The target is a DUF86 domain-containing protein from Methanocorpusculaceae.

Target sequence: MSRSAEIISRLEDMAEQMEHILSVVQPITFEEFLGNYVYSAAVIRFFEVTGEAAKNIPDAVRNLYPEIPWKELSGFRDVLIHQYPKVNLRMVWNFAVNDVPSLHENILKALFDLRK

Starting binder sequence: MKKRSEAANRFLYRFLLELARSFDEDSEKFEKALESGDAEAAEKIIEENFDDDDEFMKNFMKDFVKDYLEDLQ

Computed backbone of the complex, before any changes:
């Protein structure tokens, strides 16, 4: 797999995980998220995969898209793993609802730009 | 020296505040330290609000505080 195809694949992984996060959180409330371990465990896993993919994006690509918080996305994965099993579900919910929509949009823009 | 975009910097600020939610009464002091650019105050609050042996979280948050405050300069 070429270097650019590998980068595109990692960005596609990030976009897919963000789509999964949104599909879970958009139709429910925080109370439903907190009360259903299947939802919260899934969203935590989706953030972990997102952060792992972000770790694999080289600095040259990261510098082209400075609006994407690359270091924070990979760092959030590390926090989720470190805090297990007592992950802060309010924090996870807040990022999913407040930040993932714009992050997803920015990843899709980067993919559109790079696929040319 | 690379500067972050404004959008990424807003995310970093919110990221730090979400991590600081567990500081209870110290969370407001932490927010004020970030707003005033007071790195020493922010780092002291981090040290005081994690277990002595939780070097991962202490170092993790201090690193991002440095990133945030450098972007304000």
């Amino acid at each position: 797999m070429s270097r650019s195809a590998e980068i595109i694949s990692r960005l596609e992984d990030m976009a897919e995980q963000m789509e999964h996060i949104l599909s879970v959180v958009q139709p429910i409330t925080f109370e439903e998220f907190l009360g259903n371990y299947v939802y919260s465990a899934a969203v935590i896993r989706f953030f972990e995969v997102t952060g792992e993919a972000a770790k694999n994006i080289p600095d040259a690509v990261r510098n082209l898209y400075p609006e994407i918080p690359w270091k924070e996305l990979s760092g959030f994965r590390d926090v989720l793993i470190h805090q297990y099993p007592k992950v802060n579900l309010r924090m996870v919910w807040n990022f999913a609802v407040n930040d993932v929509p714009s992050l997803h949009e920015n990843i899709l823009k980067a993919l559109f730009d790079l696929r040319k | 020296m690379k500067k972050r975009s404004e959008a990424a910097n807003r995310f970093l600020y919110r990221f730090l505040l979400e991590l600081a939610r567990s500081f209870d009464e110290d969370s407001e002091k932490f927010e004020k330290a970030l707003e005033s650019g007071d790195a020493e105050a922010a780092e002291k609050i981090i040290e005081e609000n994690f277990d002595d042996d939780d070097e991962f979280m202490k170092n993790f948050m201090k690193d991002f505080v440095k990133d945030y405050l450098e972007d304000l300069q």

All structures and outcomes described here are model predictions rather than experimental results.

Round 1 tries K2R/M57R, and predicted binding is sharply reduced. In the parent sequence, the binder's Lys2 only grazes target Asn63, while Met57, in its fourth helix, rests against target Val79 and His82. The variant cannot be placed reliably. A charged arginine may suit the valine's greasy surface poorly, though the two edits cannot be separated.

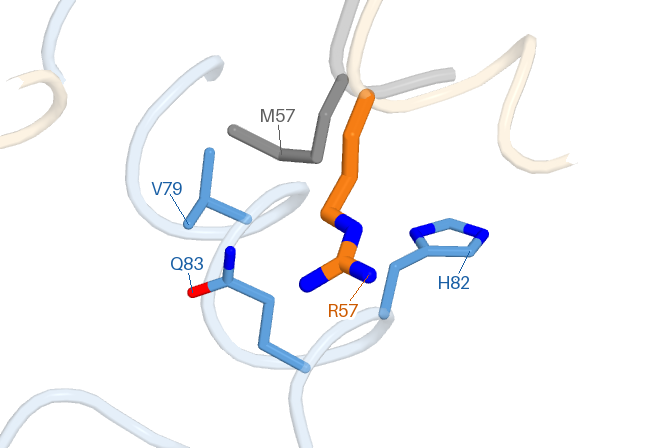
M57R near target Val79, His82 and Gln83, with the old side chain gray, the new one orange and target residues blue. Each close-up shows one of several predicted models, with close polar atoms joined by dashes; only those that persist from model to model count as bonds in the text.

Round 2, R4T/E18K, also greatly reduces predicted binding and leaves the binder's position uncertain. Its Arg4 had formed a salt bridge with target Glu72. Its Glu18, in the first helix, had lain against target Met91, Asn94 and Phe95, hydrogen bonding to Asn94. Threonine cannot make that salt bridge and lysine cannot accept a hydrogen bond, so either edit could be responsible.

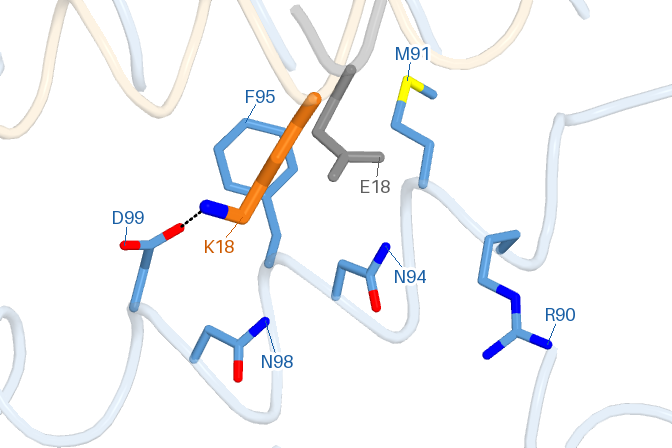
E18K near target Met91, Asn94 and Phe95.

With R4E/M57H in round 3, predicted binding is again much reduced. The binder's Glu4 turns an attraction to target Glu72 into a meeting of like charges. His57 keeps touching target His82 and hydrogen bonds to Gln83, but leaves Val79. The binder also loses Asp54's hydrogen bond to target His82 and Asp63's salt bridge to target Lys71. Repulsion and lost hydrophobic contact are both plausible causes.

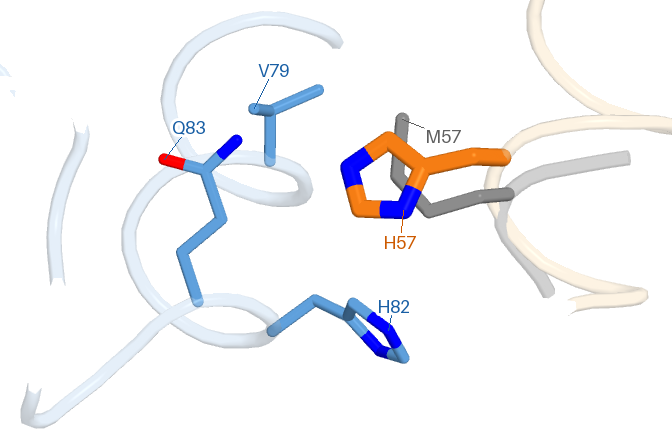
M57H near target Val79, His82 and Gln83.

Round 4 makes the single edit A7Q, leaving predicted binding essentially unchanged. Ala7, early in the binder's first helix, just brushes target Glu67. Glutamine also reaches toward target Ser102 and Asn106, but these contacts appear too faint to matter.

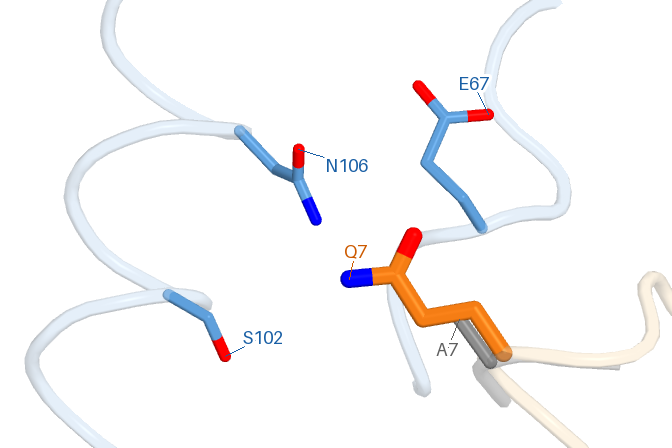
A7Q near target Glu67, Ser102 and Asn106.

Predicted binding is likewise about unchanged by E6P in round 5. Neither side chain keeps up contact with the target, although the binder's Ser5 stops resting on target Glu67. Proline often disrupts helices, but it probably fits here because the helix is only beginning.

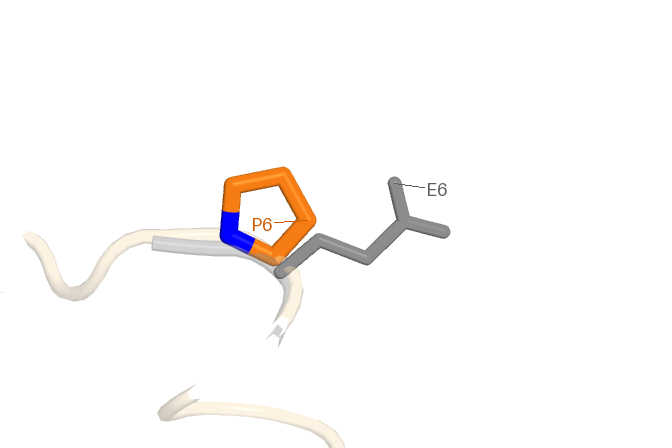
E6P, with no target residue close enough to be drawn.

Round 6 brings R14Y/M57L and a large reduction in predicted binding, with no dependable model of the complex. Tyrosine removes the charge that paired Arg14, in the binder's first helix, with target Asp99. Leucine keeps position 57 hydrophobic, but its branched shape may fit target Val79 and His82 less well than flexible methionine. Neither edit can be blamed alone.

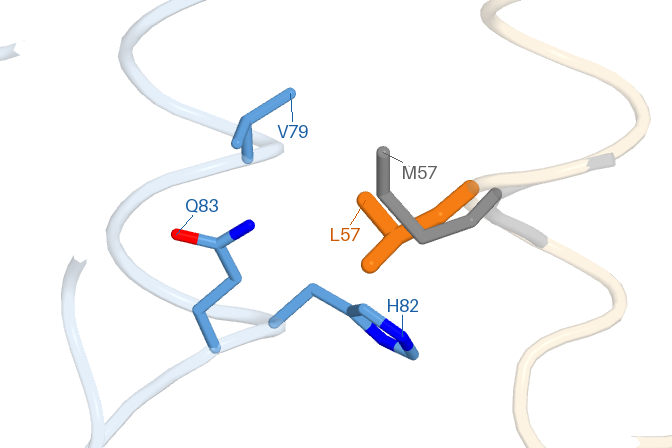
M57L laid onto the earlier design's pose, near target Val79, His82 and Gln83.

In round 7, K2L/D54T leaves predicted binding greatly reduced. The binder's Leu2 skims target Asn63 just as lysine did. Its loop residue Asp54 had hydrogen bonded to target His82, whereas Thr54 makes no lasting contact. That lost bond is the likelier cause, since little changes at position 2.

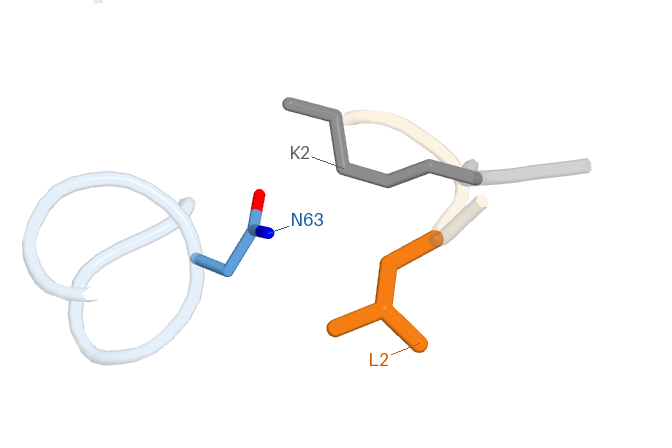
K2L near target Asn63.

Round 8 tests L19A/F60L, and predicted binding is reduced by a wide margin. The binder's Leu19 and Phe60 had converged on target Val79 from separate helices, with Phe60 also covering Gly75. Glycine has no side chain, so it leaves room for a broad ring. Shrinking both binder residues probably underfills this patch, though the variant's placement is too uncertain to tell.

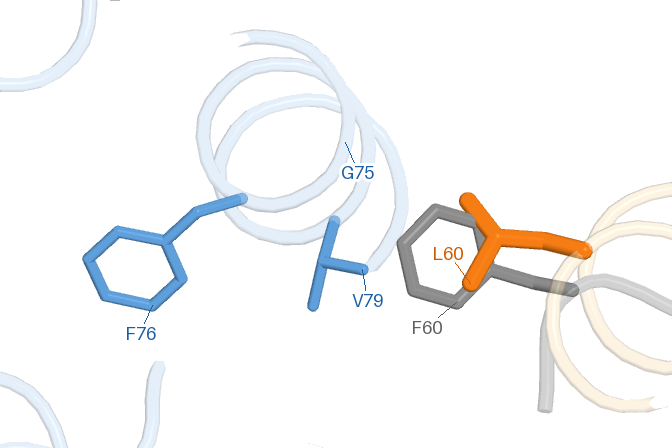
F60L near target Gly75, Phe76 and Val79.

K2L/F56L, in round 9, gives another steep reduction in predicted binding and no trustworthy docked structure. Phe56, in the binder's fourth helix, had lain against target Asp78 and His82, and leucine lacks its flat aromatic face. Binder Lys2 had little contact to lose, which points toward F56L, but K2L is present too.

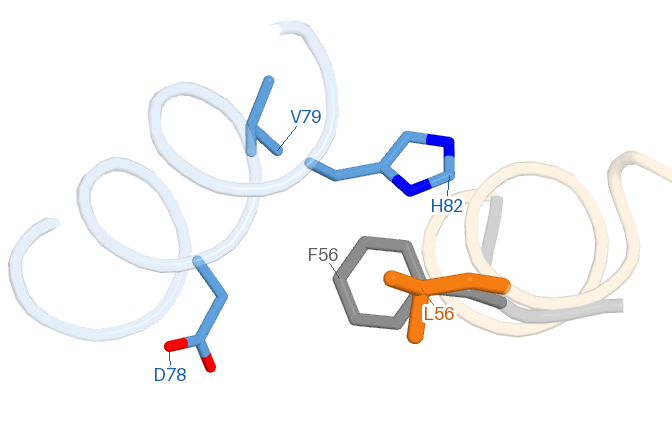
F56L near target Asp78, Val79 and His82.

Round 10 tries L12A, and predicted binding is improved. Leu12, in the binder's first helix, had pressed against target Glu72, which alanine only grazes. Removing greasy bulk beside a charged group may ease crowding or leave it better hydrated, though the contacts do not establish why. The gain comes despite binder Asp63 losing its salt bridge to target Lys71. L12A joins the parent sequence.

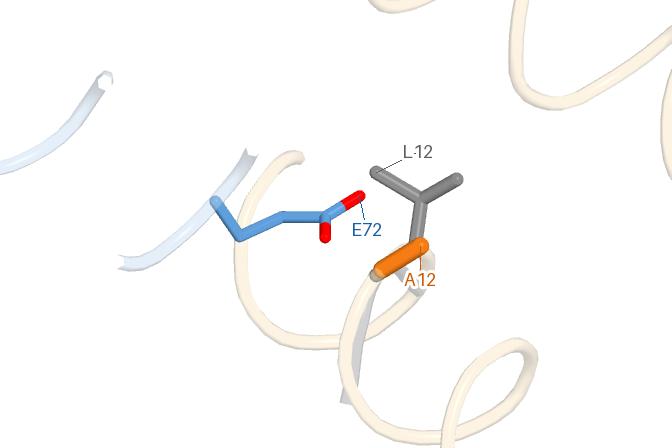
L12A near target Glu72.

Against this new parent sequence, round 11's S5R/F15I strongly reduces predicted binding. In the binder's opening loop, Arg5 retains serine's hydrogen bond to the backbone of target Pro66 and takes over the Glu72 salt bridge from Arg4, which shifts toward target Leu64, Pro66 and Glu67. In the first helix, Phe15 had spanned target Glu72, Phe76 and Phe95, but isoleucine reaches only Phe95. Both the rearranged loop and the missing ring may contribute.

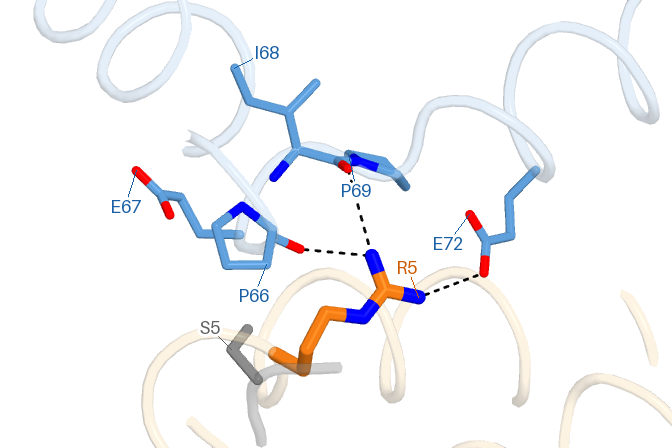
S5R near target Pro66, Glu67 and Glu72.

Round 12 pairs S5A/F15Y, and predicted binding is much reduced. The binder's Ala5 loses the hydrogen bond to target Pro66 and its contact with Glu67. Tyr15 keeps phenylalanine's partners and adds a hydrogen bond to the backbone of target Phe76. However, binder Phe11 leaves target Phe95 and binder Arg21 leaves target Arg90, suggesting that the helix has been nudged.

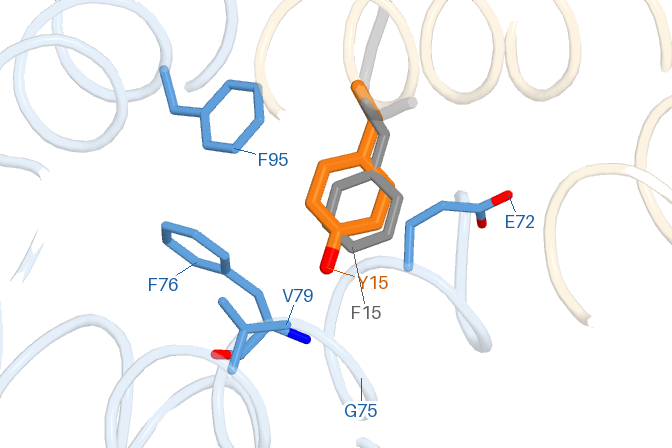
F15Y near target Glu72, Phe76 and Phe95.

For K2Y in round 13, predicted binding is virtually unchanged. The binder's Lys2 has no persistent contact in the parent sequence, while tyrosine settles against target Asn63 and Pro66. Extra contact from this loop apparently adds little, so the edit is not kept.

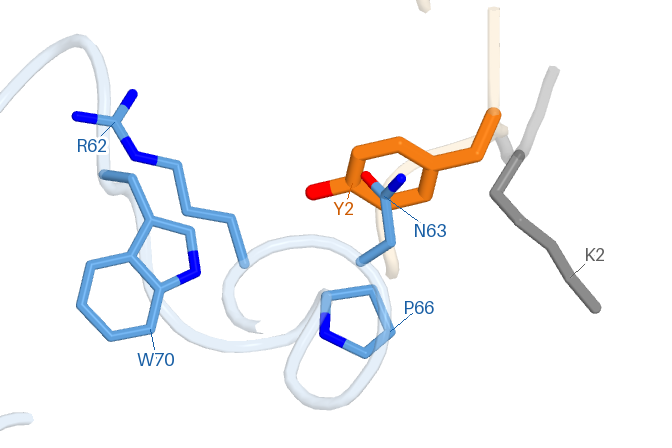
K2Y near target Asn63 and Pro66.

Round 14 makes F15L on its own, and predicted binding is reduced. The binder's Leu15 still touches target Phe76 and Phe95 but no longer reaches Glu72. Other contacts shuffle: binder Arg14 gains target Phe95, while binder Phe11 and Leu19 lose target Leu103 and Val79, respectively. Being hydrophobic is not enough here, and phenylalanine's size and flat shape seem to help seat the helix.

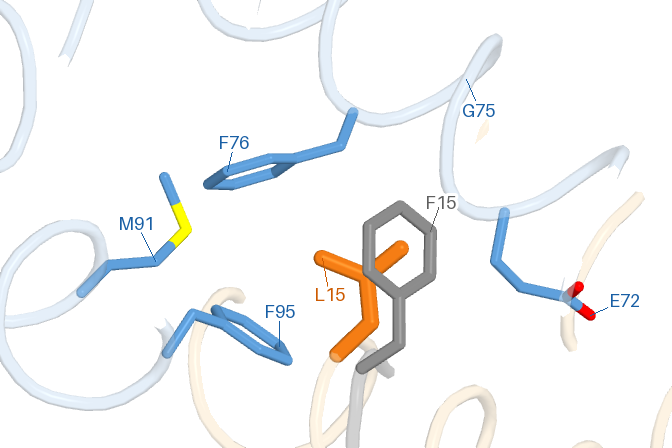
F15L near target Glu72, Phe76 and Phe95.

In round 15, F15Y/E18Q produces a large reduction in predicted binding. The binder's Tyr15 again hydrogen bonds to target Phe76's backbone and now also touches Met91. Gln18 keeps the hydrogen bond to target Asn94 but packs only against Met91. Binder Phe11 and Arg21 lose the same contacts as in round 12, which suggests that tyrosine's hydroxyl disturbs the fit, although each time it comes with another edit.

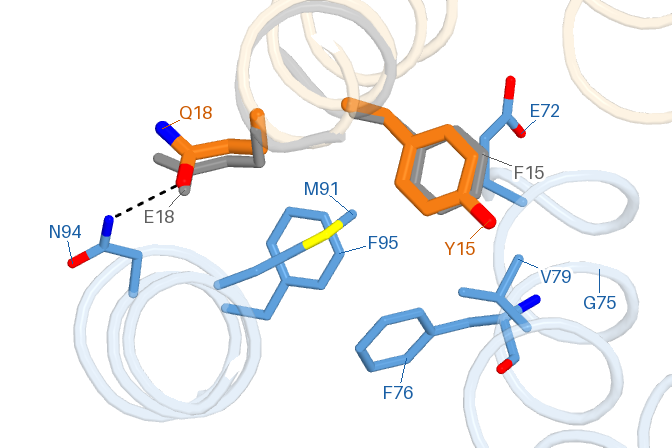
F15Y/E18Q near target Phe76, Met91, Asn94 and Phe95.

Round 16 combines S5G/F64H, and predicted binding is improved. The binder's Gly5 hydrogen bonds to target Pro66 backbone to backbone, and the backbones of binder Glu6 and Ala7 gain hydrogen bonds to target Glu67. Glycine's flexibility may let this stretch nestle closer. In the fourth helix, His64 lies against target Lys71 and Glu72 as phenylalanine did, and a more polar ring may suit these charged neighbors. The credit cannot be divided, and both edits are kept.

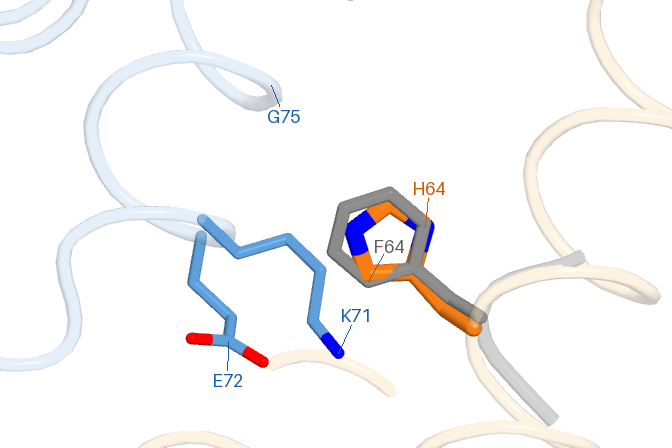
F64H near target Lys71, Glu72 and Gly75.

The best design overall carries S5G/L12A/F64H. Its predicted binding is greatly improved over the start, and its interface is modelled with confidence.

Final binder sequence: MKKRGEAANRFAYRFLLELARSFDEDSEKFEKALESGDAEAAEKIIEENFDDDDEFMKNFMKDHVKDYLEDLQ

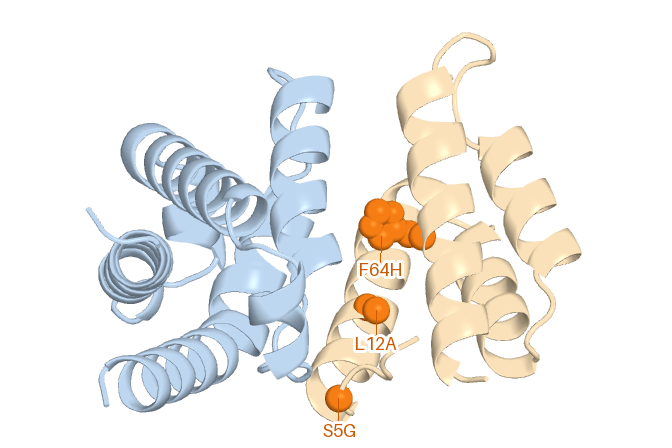
The final complex, with the target pale blue, the binder pale orange and side chains that differ from the start as orange spheres.

The predictions favor a binder that covers the target's hydrophobic surface with well-fitted side chains. Binder Phe15, against target Phe76 and Phe95, has the clearest support, with Phe11 alongside it on target Pro69, Phe95 and Leu103. Binder Leu19, Met57 and Phe60 surround target Val79, and Phe56 meets target Asp78 and His82. Around this core, the favored designs keep polar pairings: binder Arg4 with target Glu72, Arg14 with Asp99, Glu18 with Asn94, Asp54 with His82 and Asp67 with Lys71. Outside position 15, the evidence for keeping these residues comes from paired edits or modelled contacts alone.

Near target Glu72, the predictions prefer a small alanine to leucine at binder position 12. They also favor, as a pair, glycine at position 5 beside the target's Pro66–Glu67 loop and histidine at position 64. Binder positions 2, 6 and 7 tolerate some change without a predicted gain. The changes to avoid are replacing Phe15, shrinking or charging the side chains around target Val79, and placing negative charge against target Glu72.